User: What are the target and the starting binder?

Advisor: The target is the CRISPR system protein Csm2 from Methanobrevibacter: MASYRNQNKDNGEMKKITDEIKNCNMLKDIGIKKFVDVDDGYAYVVAENSKNLKTNQLRKFFAAIRKIEQKNSWDEIESEFYLIKPRMAVSVGRKKMPKPFYKLIMTCMEKVDIGSEEEKMENLKVFIEFFESIVAYHKYLYGE

The binder is a nanobody, numbered sequentially along its chain rather than by an antibody scheme: EVQLVESGGGLVQAGGSLRLSCVASGITVENRLLAWYRQPPGNERDWVATIVLELELYADSVKGRFTVSRDNAKNTLYLQMNSLEPEDTATYYCWDKKTGIWGQGTLVTVSS

Computed backbone of the complex, before any changes:
Amino acid sequence: MASYRNQNKDNGEMKKITDEIKNCNMLKDIGIKKFVDVDDGYAYVVAENSKNLKTNQLRKFFAAIRKIEQKNSWDEIESEFYLIKPRMAVSVGRKKMPKPFYKLIMTCMEKVDIGSEEEKMENLKVFIEFFESIVAYHKYLYGE
Amino acid sequence: EVQLVESGGGLVQAGGSLRLSCVASGITVENRLLAWYRQPPGNERDWVATIVLELELYADSVKGRFTVSRDNAKNTLYLQMNSLEPEDTATYYCWDKKTGIWGQGTLVTVSS
């Protein structure tokens, strides 16, 4: 296997991942390995294809997502989960967040709020670990 | 020359514990993206755990039972394996993302 560092020439990787997530029933059904495995999982590829997204933007949104994890039921989570979407849209409008990354995260979030409360909470845990992995891989690749 | 050398494998009863070590030379483990994989007899190599910066990630099958860590002073990656089950029987490998290099592996056998 030849391993080449790919530049940002092929934005198709982000679209491919987004489409695969869009085609699943709900986020937990894909499985954590596919999201976070460093060899061929989504998070590392997303980080590689998001060089222009600064680590401080990633950390800002991850901090908001971590606050949601501290809650114990979907009823407590729902309003704060809902507010993440417009906050990210503002960052896109201010050109601080690339549109492919935004589309990916919105697609993931659509796959969290599905099913029973237990299923929603399982989806949320996968989403949080996915986002956390993106942050860590991005900092590893480009960080200070 | 980059090398990763695993050790600490052996025979253990179900419910027992083992600590695997992966000693690195030619690279430093500090700030590396490192992973543990395992290959059960007759099966493909399967992901176990990853450590990157301060983040530890685990396969569902081992979450809560296994802990990955590193000791920068000893240039060593560890895998602490608790509550071992017969399904954990495999050869365990460490892997460095940057170089793509694997260790030679250490065999873990969990008897029922």

User: Where do they meet?

Advisor: The target offers a helical stretch from Ile32 to Val36, a loop from Asp37 to Asp39, nearby Tyr44, and a helical face from Glu129 to Tyr140. The nanobody meets this greasy but charge-fringed surface with its CDR loops and framework. All structures and outcomes here are computed, and none has been confirmed by experiment.

User: What happens with tyrosine in place of Leu57, in the binder's CDR2?

Advisor: The change is predicted to be severely damaging. Leu57 rests against the target's Val36 and Glu129, whereas with tyrosine the binder cannot be placed reliably. The ring may be too bulky for this spot. The starting design remains the running best.

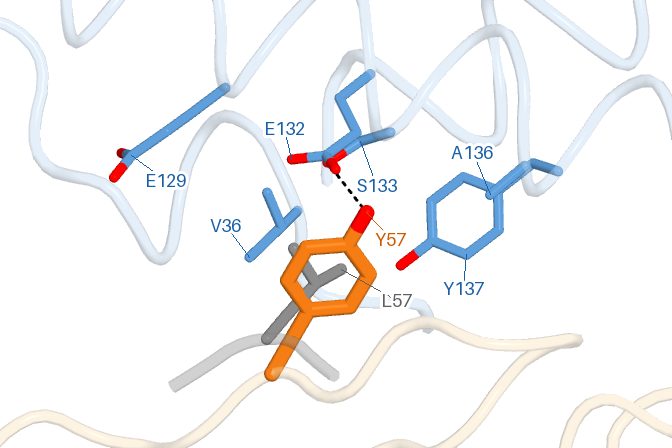
Tyrosine in place of Leu57 near target Val36, Glu129 and Tyr137, with the old side chain gray, the new one orange and target residues blue. Throughout, dashed lines are the polar contacts of just the one model drawn; some don't hold up in repeat predictions, and the text doesn't count them.

User: And threonine in place of Ala59, also in CDR2?

Advisor: It is predicted to be tolerated, with no clear gain, and is not kept. Alanine makes no lasting contact, and threonine only grazes the target's Ile32. Meanwhile, binder Leu53 loses target Tyr140, and binder Leu55 loses target Ser133.

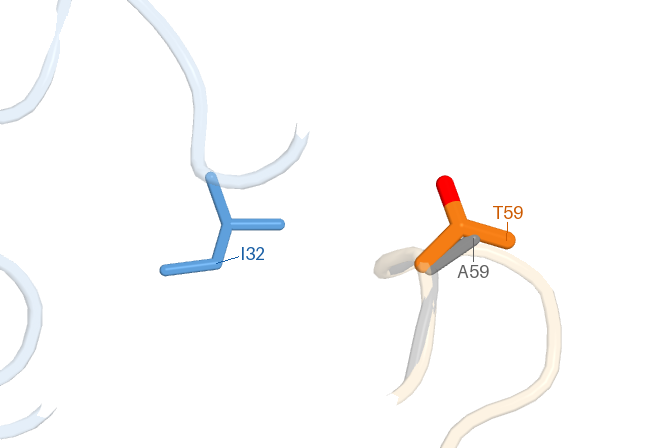
Threonine in place of Ala59, beside target Ile32.

User: What about methionine in place of Leu57?

Advisor: The predicted effect is neutral, so leucine stays. Methionine keeps the target's Val36 and trades Glu129 for Ser133 and Tyr137, while binder Leu55 lets go of Ser133. A flexible hydrophobic chain of similar size seems to fit where tyrosine does not.

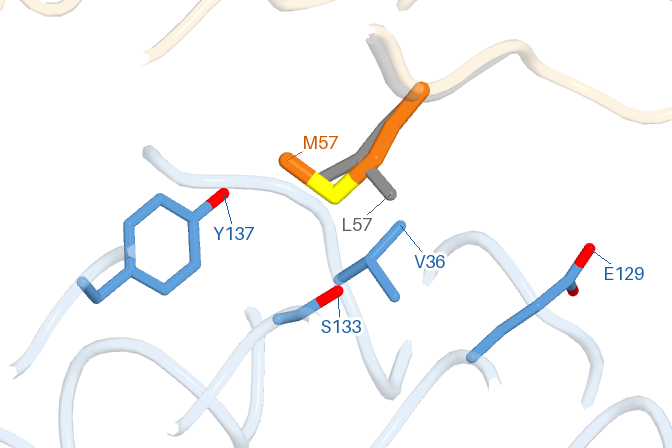
Methionine in place of Leu57, with target Val36, Glu129, Ser133 and Tyr137.

User: How does glycine in place of Leu55, in the same loop, fare?

Advisor: This design is predicted to bind worse and is dropped. Leu55 lies along the target's Glu132, Ser133 and Ala136, and glycine has no side chain to cover them. Binder Leu57 gains some contact with that helix, but Trp47 and Val52 lose some of their packing.

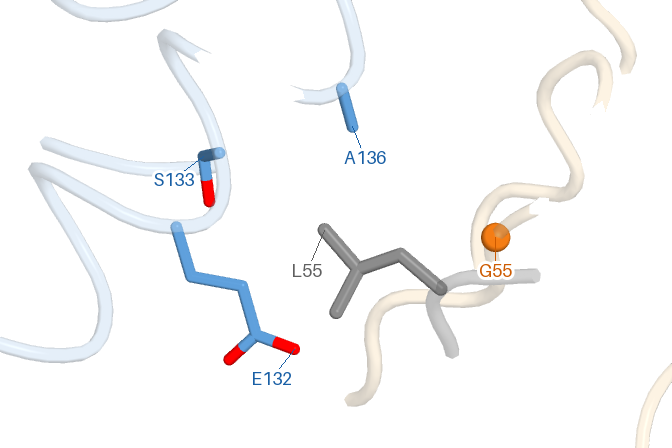
Glycine in place of Leu55, facing target Glu132, Ser133 and Ala136.

User: In CDR1, what does serine in place of Arg32 do?

Advisor: It is predicted to boost binding, and this design becomes the running best. Both residues merely brush the target's Tyr140, so the contacts do not explain the gain. A small side chain may simply be easier to accommodate at this edge.

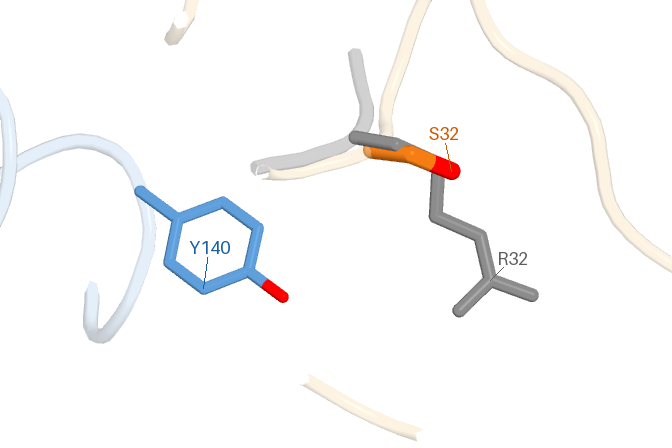
Serine in place of Arg32, near target Tyr140.

User: And serine in place of Thr99, in CDR3?

Advisor: Predicted binding is essentially unchanged, and Thr99 stays. Neither residue engages the target, so losing a methyl group here seems to matter little.

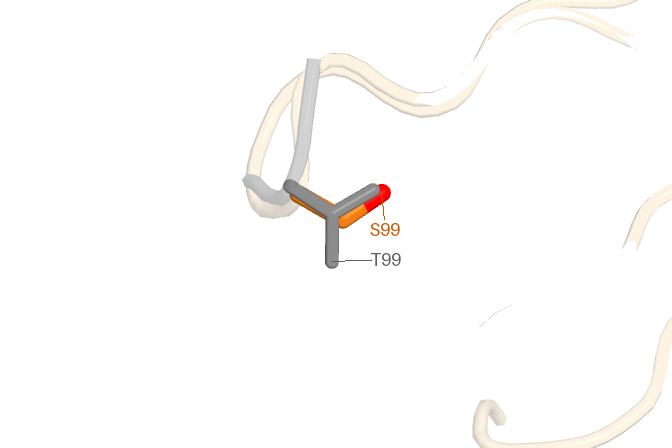
Serine in place of Thr99, with no target residue close enough to draw.

User: What about glutamine in place of Glu54 together with glycine in place of Leu57?

Advisor: The predicted effect is negative, and neither is kept. Glu54 lightly touches the target's Lys139 and Leu57 leans on its Val36, while both replacements lose hold of the target. Removing hydrophobic packing is a plausible cause, but so is removing a negative charge near lysine, and this design cannot separate them.

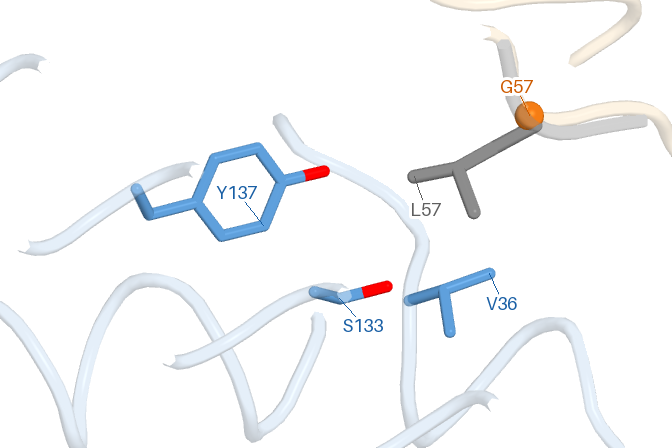
Glycine in place of Leu57, with target Val36, Ser133 and Tyr137.

User: What does tyrosine in place of Ser32 give?

Advisor: It is predicted to diminish binding, so serine stays. The ring only skims the target's Tyr140, as serine does, although binder Val52 gains contact with target Ala136. The contacts offer no clear cause, but serine's advantage over both arginine and tyrosine suggests that small size suits this position.

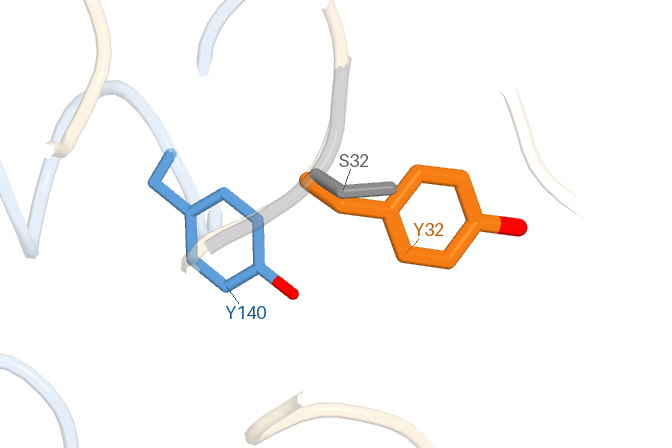
Tyrosine in place of Ser32, near target Tyr140.

User: And phenylalanine in place of Tyr58, in CDR2?

Advisor: The change is predicted to be tolerated, without enough benefit to be carried forward. Either ring makes only glancing contact with the target's Ile32, so the hydroxyl appears dispensable.

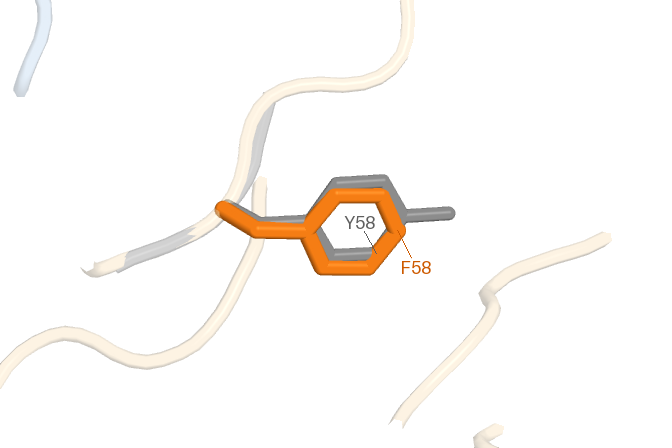
Phenylalanine in place of Tyr58, with no target residue close enough to draw.

User: How about threonine in place of Ala59 along with asparagine in place of Trp95, in CDR3?

Advisor: The pair is predicted to be advantageous, and both enter the running best. Thr59 grazes the target's Lys33. Asn95 gives up tryptophan's contact with target Val38, but the binder's framework Trp47 now reaches that valine. Binder Tyr37 also moves its hydrogen bond from target Asp37 to Asp39 and nestles against it. Removing the large ring may let the framework settle differently on this loop, though the gain belongs to the pair.

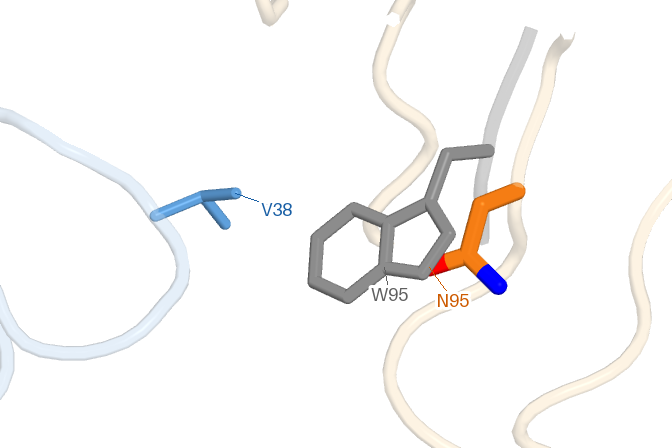
Asparagine in place of Trp95, near target Val38.

User: On this background, what does serine in place of Thr99 do?

Advisor: Again the predicted effect is neutral, and threonine remains. Position 99 stays clear of the target with either residue. Binder Leu57 loses contact with target Ser133, at no evident cost.

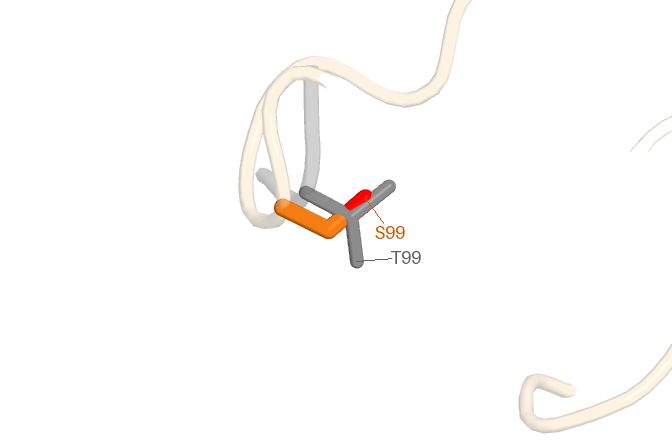
Serine in place of Thr99, with no target residue within drawing range.

User: What about valine in place of Leu55 and tryptophan in place of Leu57?

Advisor: That design is predicted to bind far worse and is set aside. Val55 keeps the target's Glu132 and Ala136 but loses Ser133, while Trp57 adds Ala136 to leucine's partners. Farther off, binder Asp46 loses its salt bridge to target Lys33, and binder Trp47 and Thr50 leave target Val38, though binder Lys97 gains a salt bridge to target Asp39. A large ring at 57 may push the binder out of position, echoing tyrosine, but valine could share the blame.

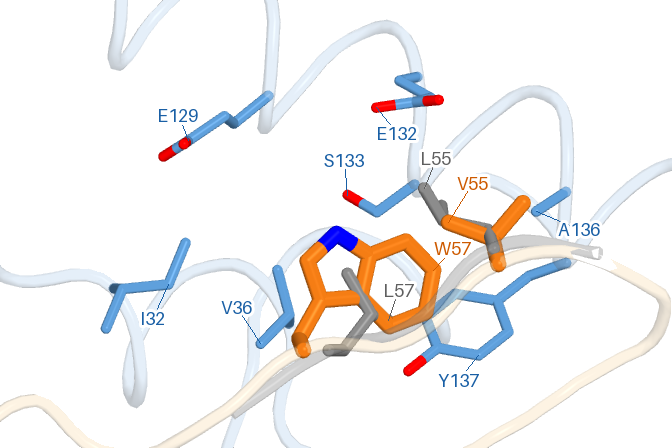
Tryptophan in place of Leu57 and valine in place of Leu55, among target residues including Val36, Ser133, Ala136 and Tyr137.

User: And alanine in place of Thr59?

Advisor: This reversal is predicted to be damaging, so Thr59 stays. The light touch on the target's Lys33 disappears, binder Trp47 and Thr50 lose target Val38, and binder Tyr37 again hydrogen-bonds to target Asp37. Threonine, neutral earlier, thus helps in a design carrying Ser32 and Asn95, perhaps by steadying the framework against the target's loop.

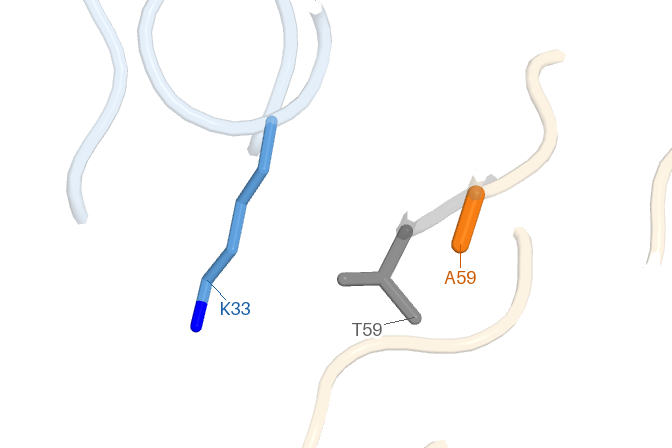
Alanine in place of Thr59, near target Lys33.

User: What comes of phenylalanine in place of Leu33, in CDR1, with isoleucine in place of Leu55?

Advisor: The predicted effect is strongly negative, and both leucines stay. Leu33 sits among the target's Val38, Tyr44, Tyr137 and Tyr140, and Leu55 lies on the helix around Ala136. With the replacements, no dependable binding arrangement emerges. Phenylalanine may overfill its niche, or isoleucine's branching may fit poorly.

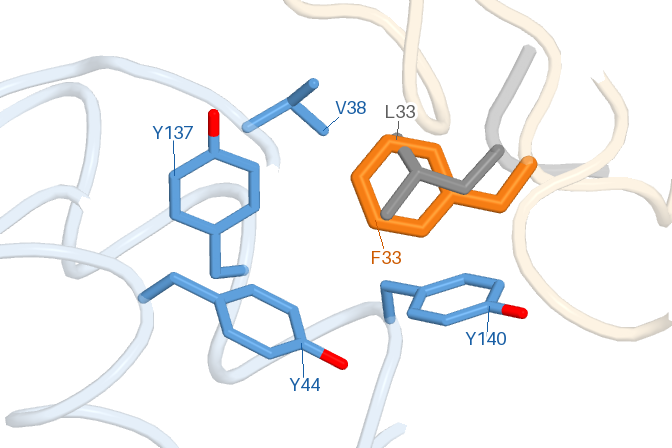
Phenylalanine in place of Leu33, with target Val38, Tyr44, Tyr137 and Tyr140.

User: How does isoleucine in place of Thr50 with phenylalanine in place of Leu55 fare?

Advisor: Together these CDR2 changes are predicted to diminish binding and are not adopted. Thr50 sits against the target's Val38, whereas Ile50 only brushes it and its neighbors. Phe55 trades target Ser133 for Val135. Binder Glu54 gains a salt bridge to target Lys139, but binder Trp47 loses target Asp37 and Val38. Added bulk at either position may unseat the framework.

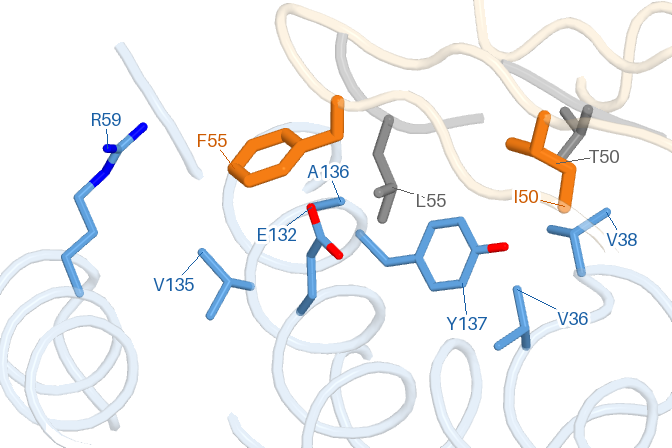
Phenylalanine in place of Leu55 and isoleucine in place of Thr50, with target residues including Val38, Glu132, Val135 and Ala136.

User: And asparagine in place of Leu55, alone?

Advisor: Binding is predicted to be worse, so Leu55 is retained. Asparagine holds the target's Ala136 but loses Glu132 and Ser133, although binder Leu53 picks up target Tyr140. Taken with glycine, this suggests that the helix favors a hydrophobic side chain with leucine's reach.

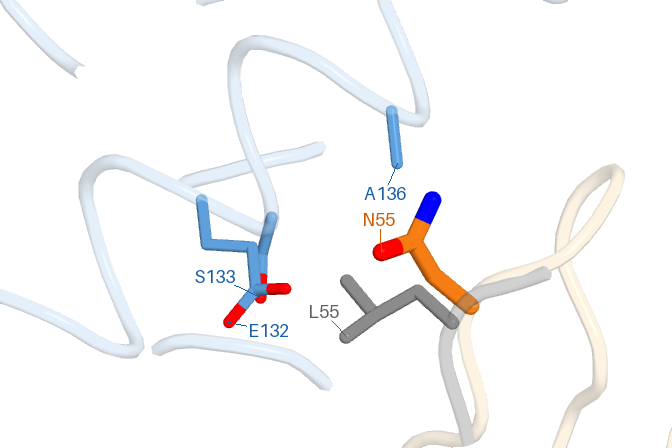
Asparagine in place of Leu55, facing target Glu132, Ser133 and Ala136.

User: What does proline in place of Glu56 do?

Advisor: The predicted effect is positive, making this the running best. Neither residue has a stable contact with the target. Elsewhere, binder Asp60 gains a hydrogen bond to the backbone of target Lys33, while binder Leu55 loses target Ser133. Proline may stiffen CDR2 between its two leucines, or removing a negative charge may help near this acidic helix.

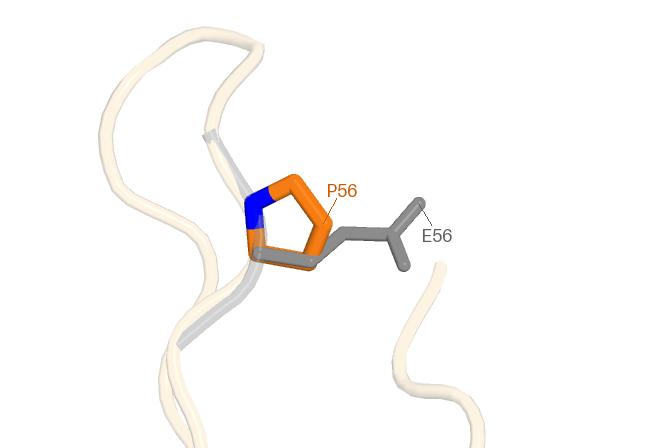
Proline in place of Glu56, with no target residue close enough to draw.

User: And isoleucine in place of Leu53, in the same loop?

Advisor: It is predicted to be tolerated but no better, so leucine stays. Isoleucine keeps the target's Lys139 and adds Tyr140, and binder Leu55 regains target Ser133. Extra contacts need not mean better predicted binding.

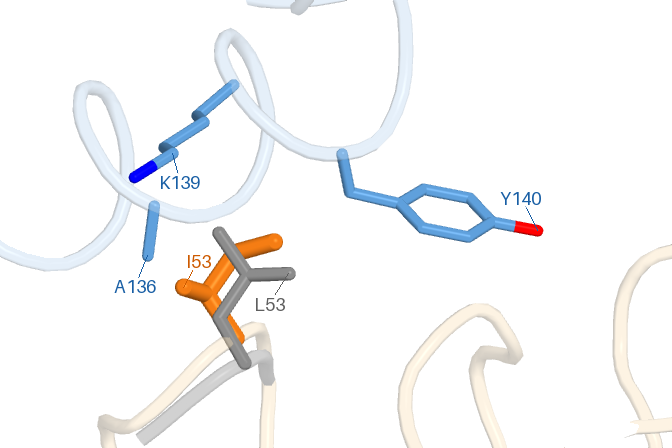
Isoleucine in place of Leu53, with target Ala136, Lys139 and Tyr140.

User: Which design comes out best overall?

Advisor: The one carrying Ser32, Pro56, Thr59 and Asn95, which is predicted to bind far better than the start, with a confidently modelled interface: EVQLVESGGGLVQAGGSLRLSCVASGITVENSLLAWYRQPPGNERDWVATIVLELPLYTDSVKGRFTVSRDNAKNTLYLQMNSLEPEDTATYYCNDKKTGIWGQGTLVTVSS

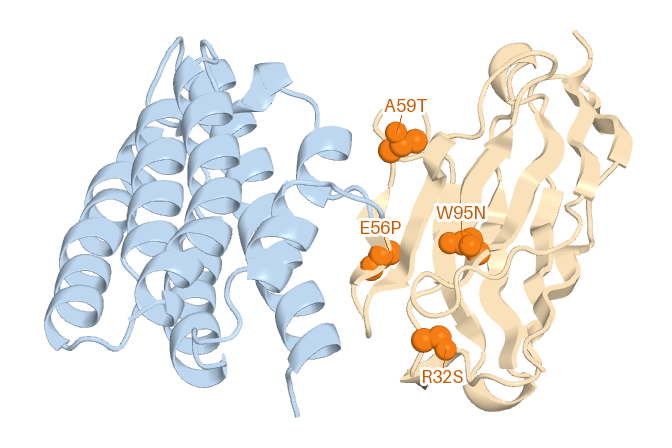
The final complex, with the target pale blue, the binder pale orange and side chains that differ from the start as orange spheres.

User: What does this target want from a binder?

Advisor: The predictions favor medium-sized hydrophobic side chains over the target's Val36, Val38, Ala136, Tyr137 and Tyr140, supplied by binder Leu33, Val52, Leu55 and Leu57. Methionine is tolerated at 57, as is isoleucine at 53. Binder Trp47 and Thr50 also cover target Val38.

Polar contacts surround this core in the best model. Binder Asp46 pairs with target Lys33, and binder Lys63 with target Glu129. Binder Tyr37 hydrogen-bonds to target Asp39, while binder Asp60 and Lys97 bond to the target's backbone.

At the binder's margins, the predictions favor small serine at 32, proline at 56, and Thr59 together with Asn95. They argue against large rings at 57 and against glycine or asparagine at 55. Phenylalanine at 33, isoleucine at 50, glycine at 57 and other hydrophobic residues at 55 also warrant caution, though these appear only in paired changes.